Editing a nanobody against a plant 14-3-3 protein

The target is a 14-3-3 domain-containing protein from malvids, possibly just one domain of it: MDIANAELAPTHPIRLGLALNFSVFYYEILNSPDRACSLAKQAFDDAIAELDTLGEESYKDSTLIMQLLRDNLTLWTSDMQDDAADEEIKEESAPKPAEEQQ

The starting nanobody, numbered sequentially along its chain, is: QVQLVESGGGLVRTGGSLRLSCAASGSSSSYGITKWYRQAPGLQREWIATILNPRLIVYASSVEGRFTGSRENEETVYLYLNNLEPEDTAVYYCEVIIPGEGRSYWGQGTQVTVSS

Co-folded model of the target and the binder:
């Protein structure tokens, strides 16, 4: 994380991808949804602030990862807050990185 | 060389709705990022929405729930303005960011006026 942050723009797919993977690790493995959301939100917000740094060759990957960060944030925030029984919890209970197949 | 044309502004009564459009022409069929702003008289320009792709749209809290963005195609995005109030009176601008160019393009703006 720190090396990627120092060398890569916030919109770079490697930087975004690492943030996504670490946020899922915090959520799924460390059972730390607050840290997971904080990491995902920071990466998303930093990228939003510098969209003019998107590269022509990587922007599809970058925007896809940003979408996944946002989707996870939406799901995780709903799960942490008052998820009433009438708003069913999705059976896709664990968000996944794009490449995770298990 | 991207040319942007905003349209859809006009005079509407409180509670009314408008659909703004931002149409880009020129350089390529590359997917551009579209941002919407507004500027009321005497105030600073306010960001209101960013459309990165058809599924990823971000809104300012001041308009979330009332305004909806959508991408019609590679050249045109819409901003639906619902439940308009006099405070929404402003010139609305779109900005398009083309990946790889390191700059952005702006339209001339379209006036929205909400009457009591």
């Amino acid at each position: 994380m720190d090396i990627a942050n120092a060398e890569l723009a916030p919109t770079h797919p490697i930087r975004l991808g690492l943030a996504l993977n670490f946020s899922v690790f915090y959520y799924e493995i460390l059972n730390s949804p607050d840290r997971a959301c904080s990491l995902a939100k920071q990466a998303f917000d930093d990228a939003i602030a510098e969209l003019d740094t998107l590269g022509e060759e990587s922007y599809k990957d970058s925007t896809l990862i940003m979408q996944l960060l946002r989707d996870n944030l939406t799901l995780w925030t709903s799960d942490m807050q008052d998820d009433a029984a009438d708003e069913e919890i999705k059976e896709e209970s664990a968000p996944k990185p794009a490449e995770e197949q298990q | 060389q991207v040319q942007l044309v905003e349209s859809g502004g006009g005079l509407v009564r409180t509670g009314g709705s408008l659909r703004l459009s931002c149409a880009a022409s020129g350089s390529s069929s590359s997917y551009g990022i579209t941002k919407w702003y507004r500027q009321a008289p005497g105030l600073q320009r306010e960001w209101i929405a960013t459309i990165l792709n058809p599924r990823l749209i971000v809104y300012a809290s001041s308009v979330e729930g009332r305004f909806t963005g959508s991408r019609e195609n590679e050249e045109t995005v819409y901003l639906y303005l619902n439940n308009l109030e006099p405070e929404d009176t402003a010139v609305y601008y779109c900005e398009v960011i083309i990946p790889g160019e390191g700059r952005s393009y702006w339209g001339q703006g379209t006036q929205v006026t909400v009457s009591s």

Every structure and binding outcome here comes from a computational prediction, and none is measured.

We begin with the starting nanobody as the template and make two edits, S30→G in CDR1 and L52→M in CDR2. S30 only grazes target Y59, while L52 sits against target I48, L51 and M66. Together they are predicted to diminish binding. The variant has no reliable placement on the target. Disturbing a leucine on that hydrophobic patch is a plausible cause, but we cannot separate the two edits.

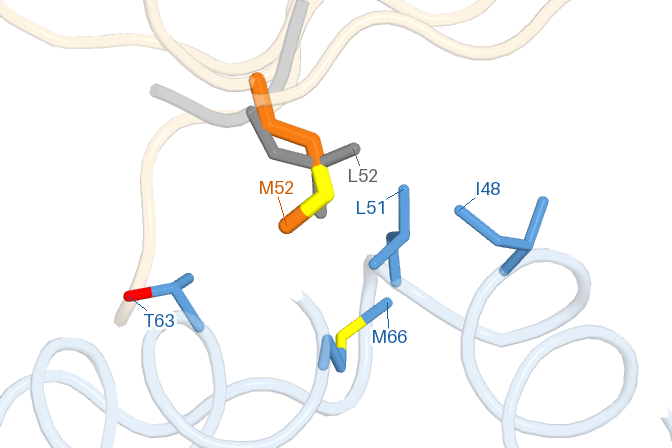
L52→M near target I48, L51, T63 and M66, with the old side chain gray, the new one orange and target residues blue. These views use one predicted model apiece and draw its polar contacts as dashes; only those that persist from model to model count as bonds in the text.

Round two tries R55→T in CDR2, where the arginine lies against target Q67 and forms a salt bridge with target D71. The modelled interface deteriorates, and no dependable pose emerges. Threonine is short and uncharged, so the likely cost in this template is the salt bridge.

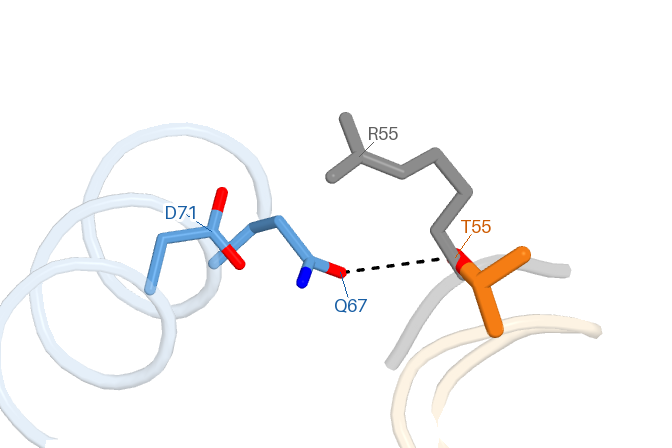
R55→T beside target Q67 and D71.

Now we move to CDR3 with P99→S and G100→F. P99 rests on target L54 and Y59, and G100 makes a backbone-to-backbone hydrogen bond with that same L54. Predicted binding diminishes sharply, and the pose becomes uncertain. Proline and glycine both shape a loop, so either replacement might distort this one.

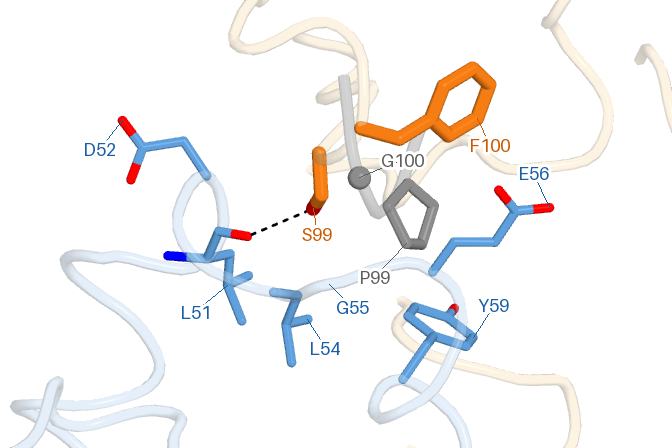
P99→S and G100→F with target L51, D52, L54, G55, E56 and Y59.

In round four, Y31→D replaces a CDR1 ring that leans on target Y59. This edit is predicted to diminish binding. The aspartate still touches Y59 and even hydrogen-bonds to it, but binder I97 loses target D52. A new hydrogen bond apparently does not repay the loss of a broad aromatic surface.

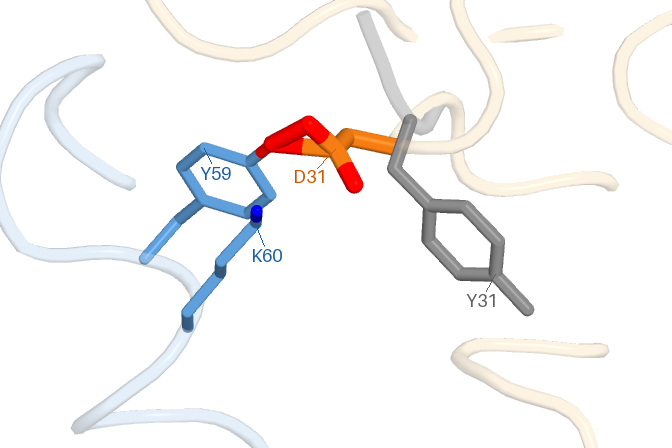
Y31→D near target Y59 and K60.

Round five pairs G32→R in CDR1 with R55→T. G32 has no steady contact, and R55 still holds target Q67 and D71. The modelled interface improves, and this pair becomes the template. T55 hydrogen-bonds to Q67, R32 brushes target Y59, and binder Y31 gains target E56 and K60. Since R55→T fared poorly by itself, R32 seems to make the difference, perhaps by repositioning CDR1, though it may need T55 to do so.

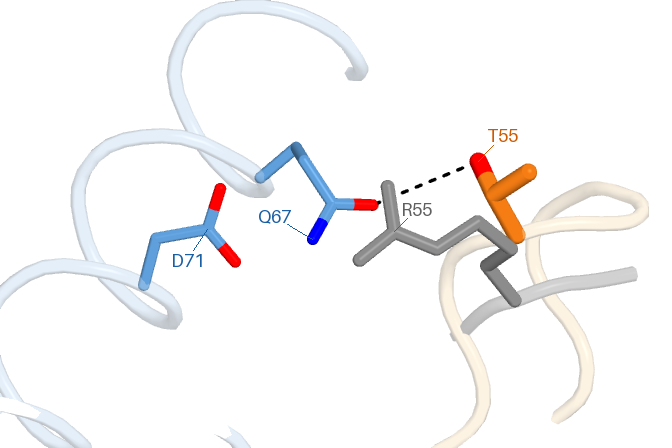
R55→T, one of the two edits, beside target Q67 and D71.

Next comes I33→F, at a CDR1 residue nestled against target L51 and Y59. Binding is predicted to diminish. Phenylalanine keeps both partners and binder V58 gains target I48, but binder L52, I97 and P99 lose target M66, L51 and L54, respectively. The larger ring probably pushes its neighbours off the surface.

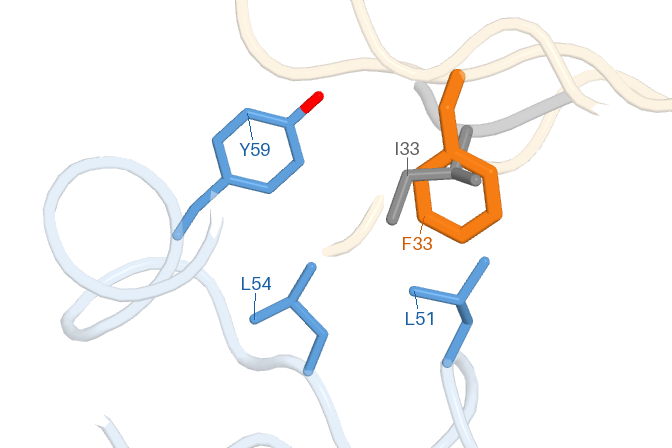
I33→F with target L51, L54 and Y59.

Round seven makes G100→P, changing the glycine whose backbone bonds to target L54. The modelled interface deteriorates badly, with no trustworthy pose left. Proline restricts the backbone and has no amide hydrogen to donate. Taken with round three, this suggests that the loop needs a small, flexible residue here.

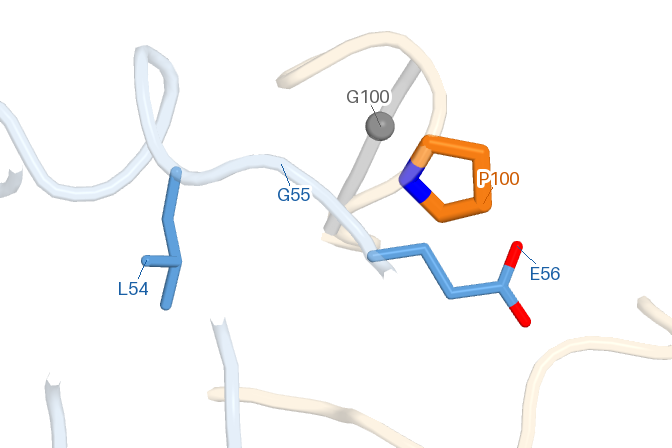
G100→P, laid onto the earlier design's pose, near target L54, G55 and E56.

In round eight we combine L52→V and P99→M. In this template, L52 contacts target I48 and M66 and its backbone bonds to target Y59, while P99 lies on target L54 and Y59. The pair is predicted to diminish binding. V52 keeps the backbone bond but trades I48 and M66 for target T63, and M99 adds target E56. Binder G100 loses its bond to L54, and binder I97 leaves target L51. A shorter side chain or a looser CDR3 could each be responsible.

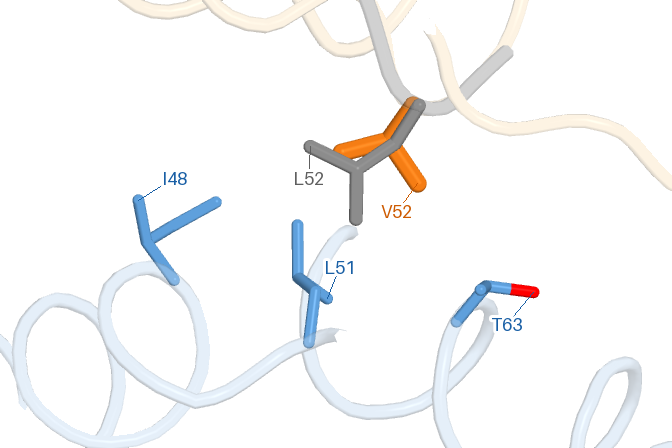
L52→V with target I48, L51 and T63, the old binder laid onto the new pose.

Round nine, N53→G, removes a CDR2 side chain that only skims target Y59 and T63. Predicted binding is essentially unchanged, so the template stays. The glycine backbone bonds to Y59, while binder L52 gives up its own bond there, and binder I97 and P99 lose some packing. The asparagine appears to contribute little.

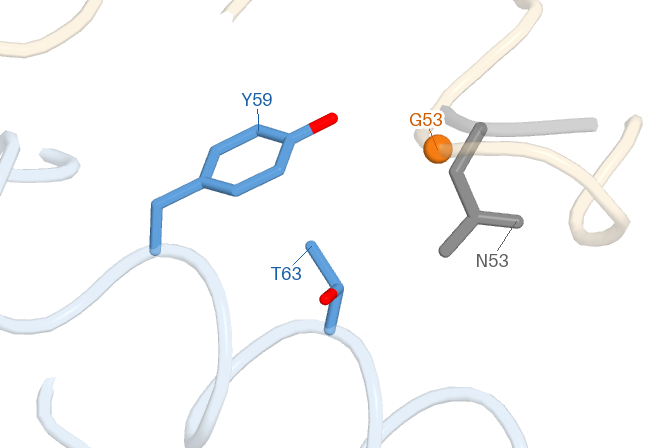
N53→G near target Y59 and T63.

One position along, we try P54→E, where the proline has no lasting contact with the target. This is predicted to boost binding, and we carry it forward. The glutamate makes no lasting contact either, so contacts do not explain the gain. Releasing proline's constraint on CDR2 is one possibility.

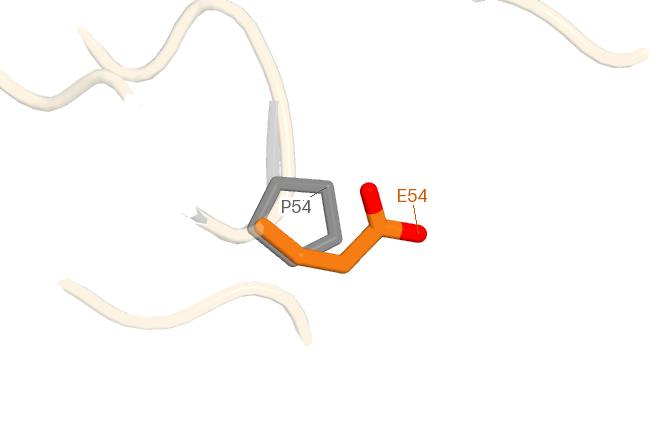
P54→E, with no target residue close enough to be drawn.

Round eleven returns to the asparagine that grazes target Y59 and T63, with N53→T. The modelled interface holds about steady, and we keep the template. Threonine settles against T63, and binder L52 swaps target I48 for T63. Like the glycine result, this suggests a tolerant position.

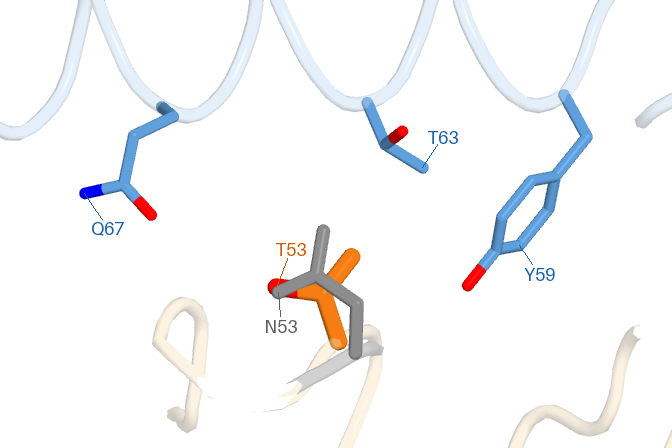
N53→T with target Y59, T63 and Q67.

Round twelve makes I97→S in CDR3, where the isoleucine presses on target L51 and D52. The modelled interface improves, giving us a new template. Serine has no steady contact, but the binder shifts around it: R32 makes a backbone hydrogen bond to target Y59, I33 reaches target L54, and L56 reaches target T63. Meanwhile binder Y31 loses target K60, and binder L52 loses target I48 and M66. Removing bulk may let the other loops seat more comfortably.

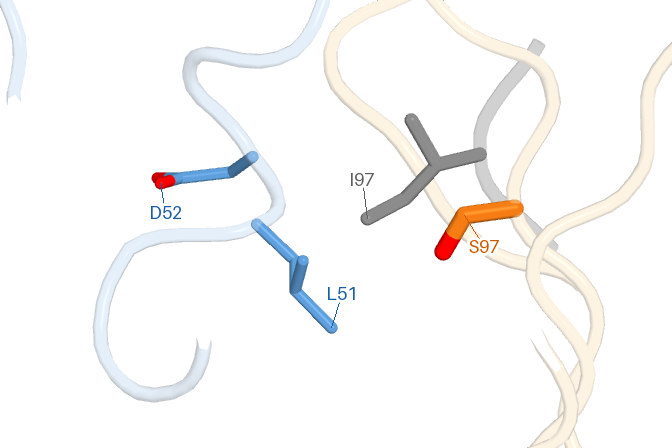
I97→S beside target L51 and D52.

Then we try R32→K, at the residue now making that backbone bond to target Y59. The prediction shows no real change in binding, and arginine stays. Lysine only brushes Y59, and binder I33 loses target L54. Another long, positive side chain seems to serve, even without the bond.

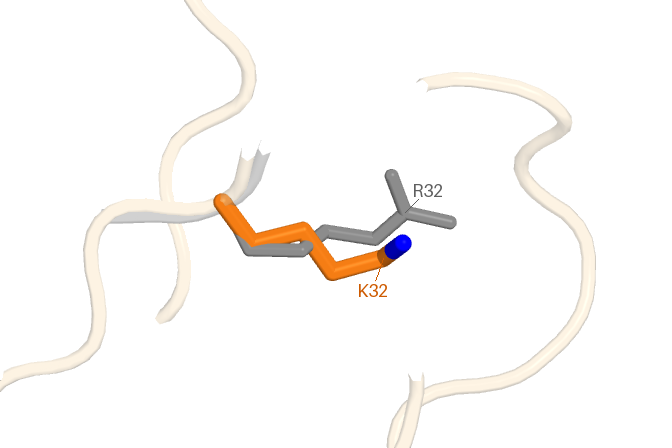
R32→K, with no target residue near enough to be drawn.

Round fourteen tests L56→Q in CDR2. This leucine sits among target F44, T63, M66 and Q67. The edit is predicted to diminish binding greatly. Glutamine bonds to the backbone of T63 and still touches Q67, but it loses F44 and M66. Binder T55 also loses its hydrogen bonds to target Q67 and R70, and binder R32 its bond to target Y59. A polar amide is probably a poor match for this greasy patch.

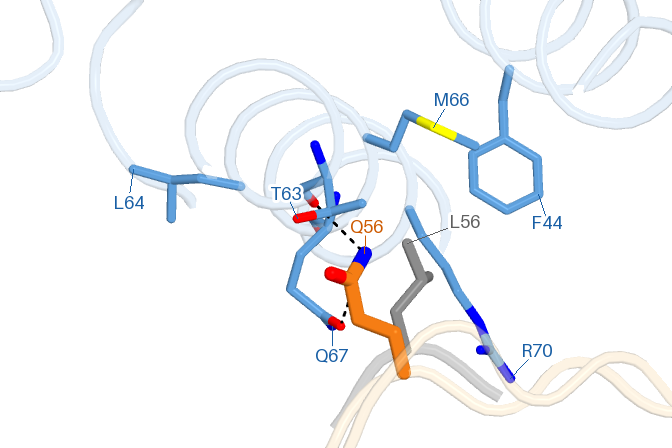
L56→Q among target F44, T63, L64, M66, Q67 and R70.

Round fifteen joins I33→S with N53→G. I33 covers target L51, L54 and Y59, whereas N53 hardly touches target T63. The modelled interface deteriorates severely, and the binder has no convincing pose. Because N53→G was neutral in an earlier template, suspicion falls on the loss of the hydrophobic isoleucine.

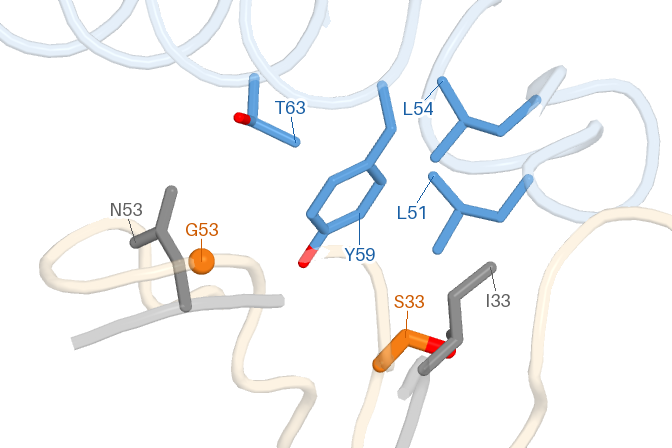
I33→S and N53→G with target L51, L54, Y59 and T63.

With R32→L, we revisit the arginine whose backbone bond reaches target Y59. Predicted binding diminishes. Leucine merely grazes Y59 and binder I33 loses target L54, although some contacts appear elsewhere. Lysine had the same losses at no cost, so length or positive charge is the likelier explanation, and charge would suit this acidic target.

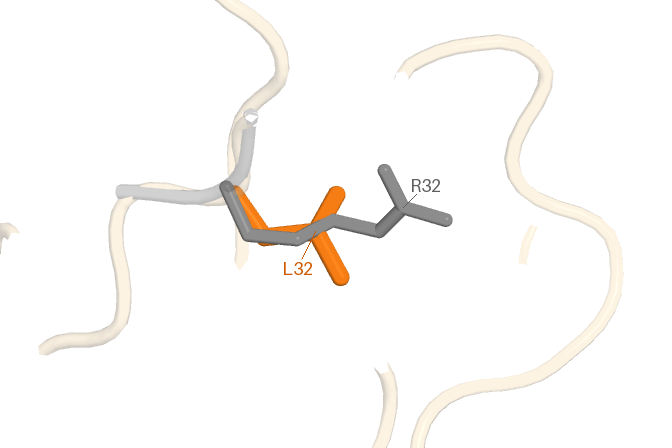
R32→L, with no target residue close enough to be drawn.

Round seventeen brings L56→V and P99→E. L56 contacts target F44, T63, M66 and Q67, and P99 now lies along target G55, E56 and Y59. A steep drop in binding is predicted, and no reliable pose remains. Valine may be too short for its patch, and glutamate may be repelled by target E56, but we cannot apportion the blame.

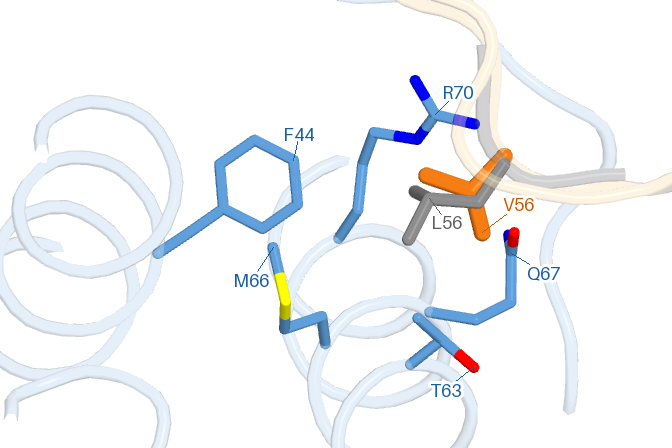
L56→V, laid onto the earlier design's pose, with target F44, T63, M66, Q67 and R70.

Round eighteen tries L56→F against those same partners, target F44, T63, M66 and Q67. The modelled interface deteriorates. The ring keeps them all and adds target R70, but binder T55 moves its backbone bond from R70 to Q67, and binder P99 loses target E56. Hydrophobicity probably makes this milder than glutamine, while the extra bulk seems to nudge the loop out of place.

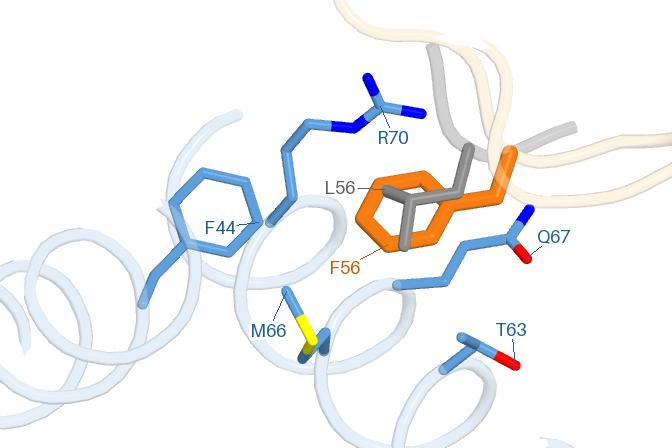
L56→F among target F44, T63, M66, Q67 and R70.

The best design overall is the template from round twelve, carrying G32→R, P54→E, R55→T and I97→S. It has a confidently modelled interface and is predicted to bind far better than the starting nanobody.

Its sequence is: QVQLVESGGGLVRTGGSLRLSCAASGSSSSYRITKWYRQAPGLQREWIATILNETLIVYASSVEGRFTGSRENEETVYLYLNNLEPEDTAVYYCEVSIPGEGRSYWGQGTQVTVSS

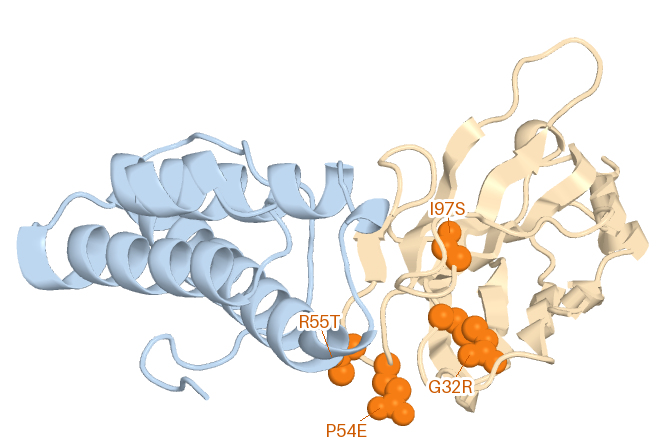
The whole final complex, with the target pale blue, the binder pale orange and side chains that differ from the start as orange spheres.

So what does this target want? The predictions favor well-fitted, medium-sized hydrophobic side chains on its helical face: binder L56 against target F44 and M66, with binder V58 also on F44, and binder I33 and L52 against target L51. Target Y59 is a hub, receiving packing from binder Y31, I33 and P99 and backbone hydrogen bonds from binder R32 and L52. At the other side, binder T55 hydrogen-bonds to target Q67, and both T55 and binder I57 make backbone bonds to target R70.

On the binder, the predictions also favor tyrosine over aspartate at 31, a long positive residue at 32, glutamate over proline at 54, a small serine at 97 and glycine at 100. Position 53 is forgiving, while threonine at 55 pays off only in the company of R32. They argue against polar or bulkier residues at 33 and 56 and against stiffening position 100, and they advise caution with L52 and P99, which were changed only in paired edits. Above all, they favor fit over added contacts, since a side chain that touches more of the target can still unseat its neighbours.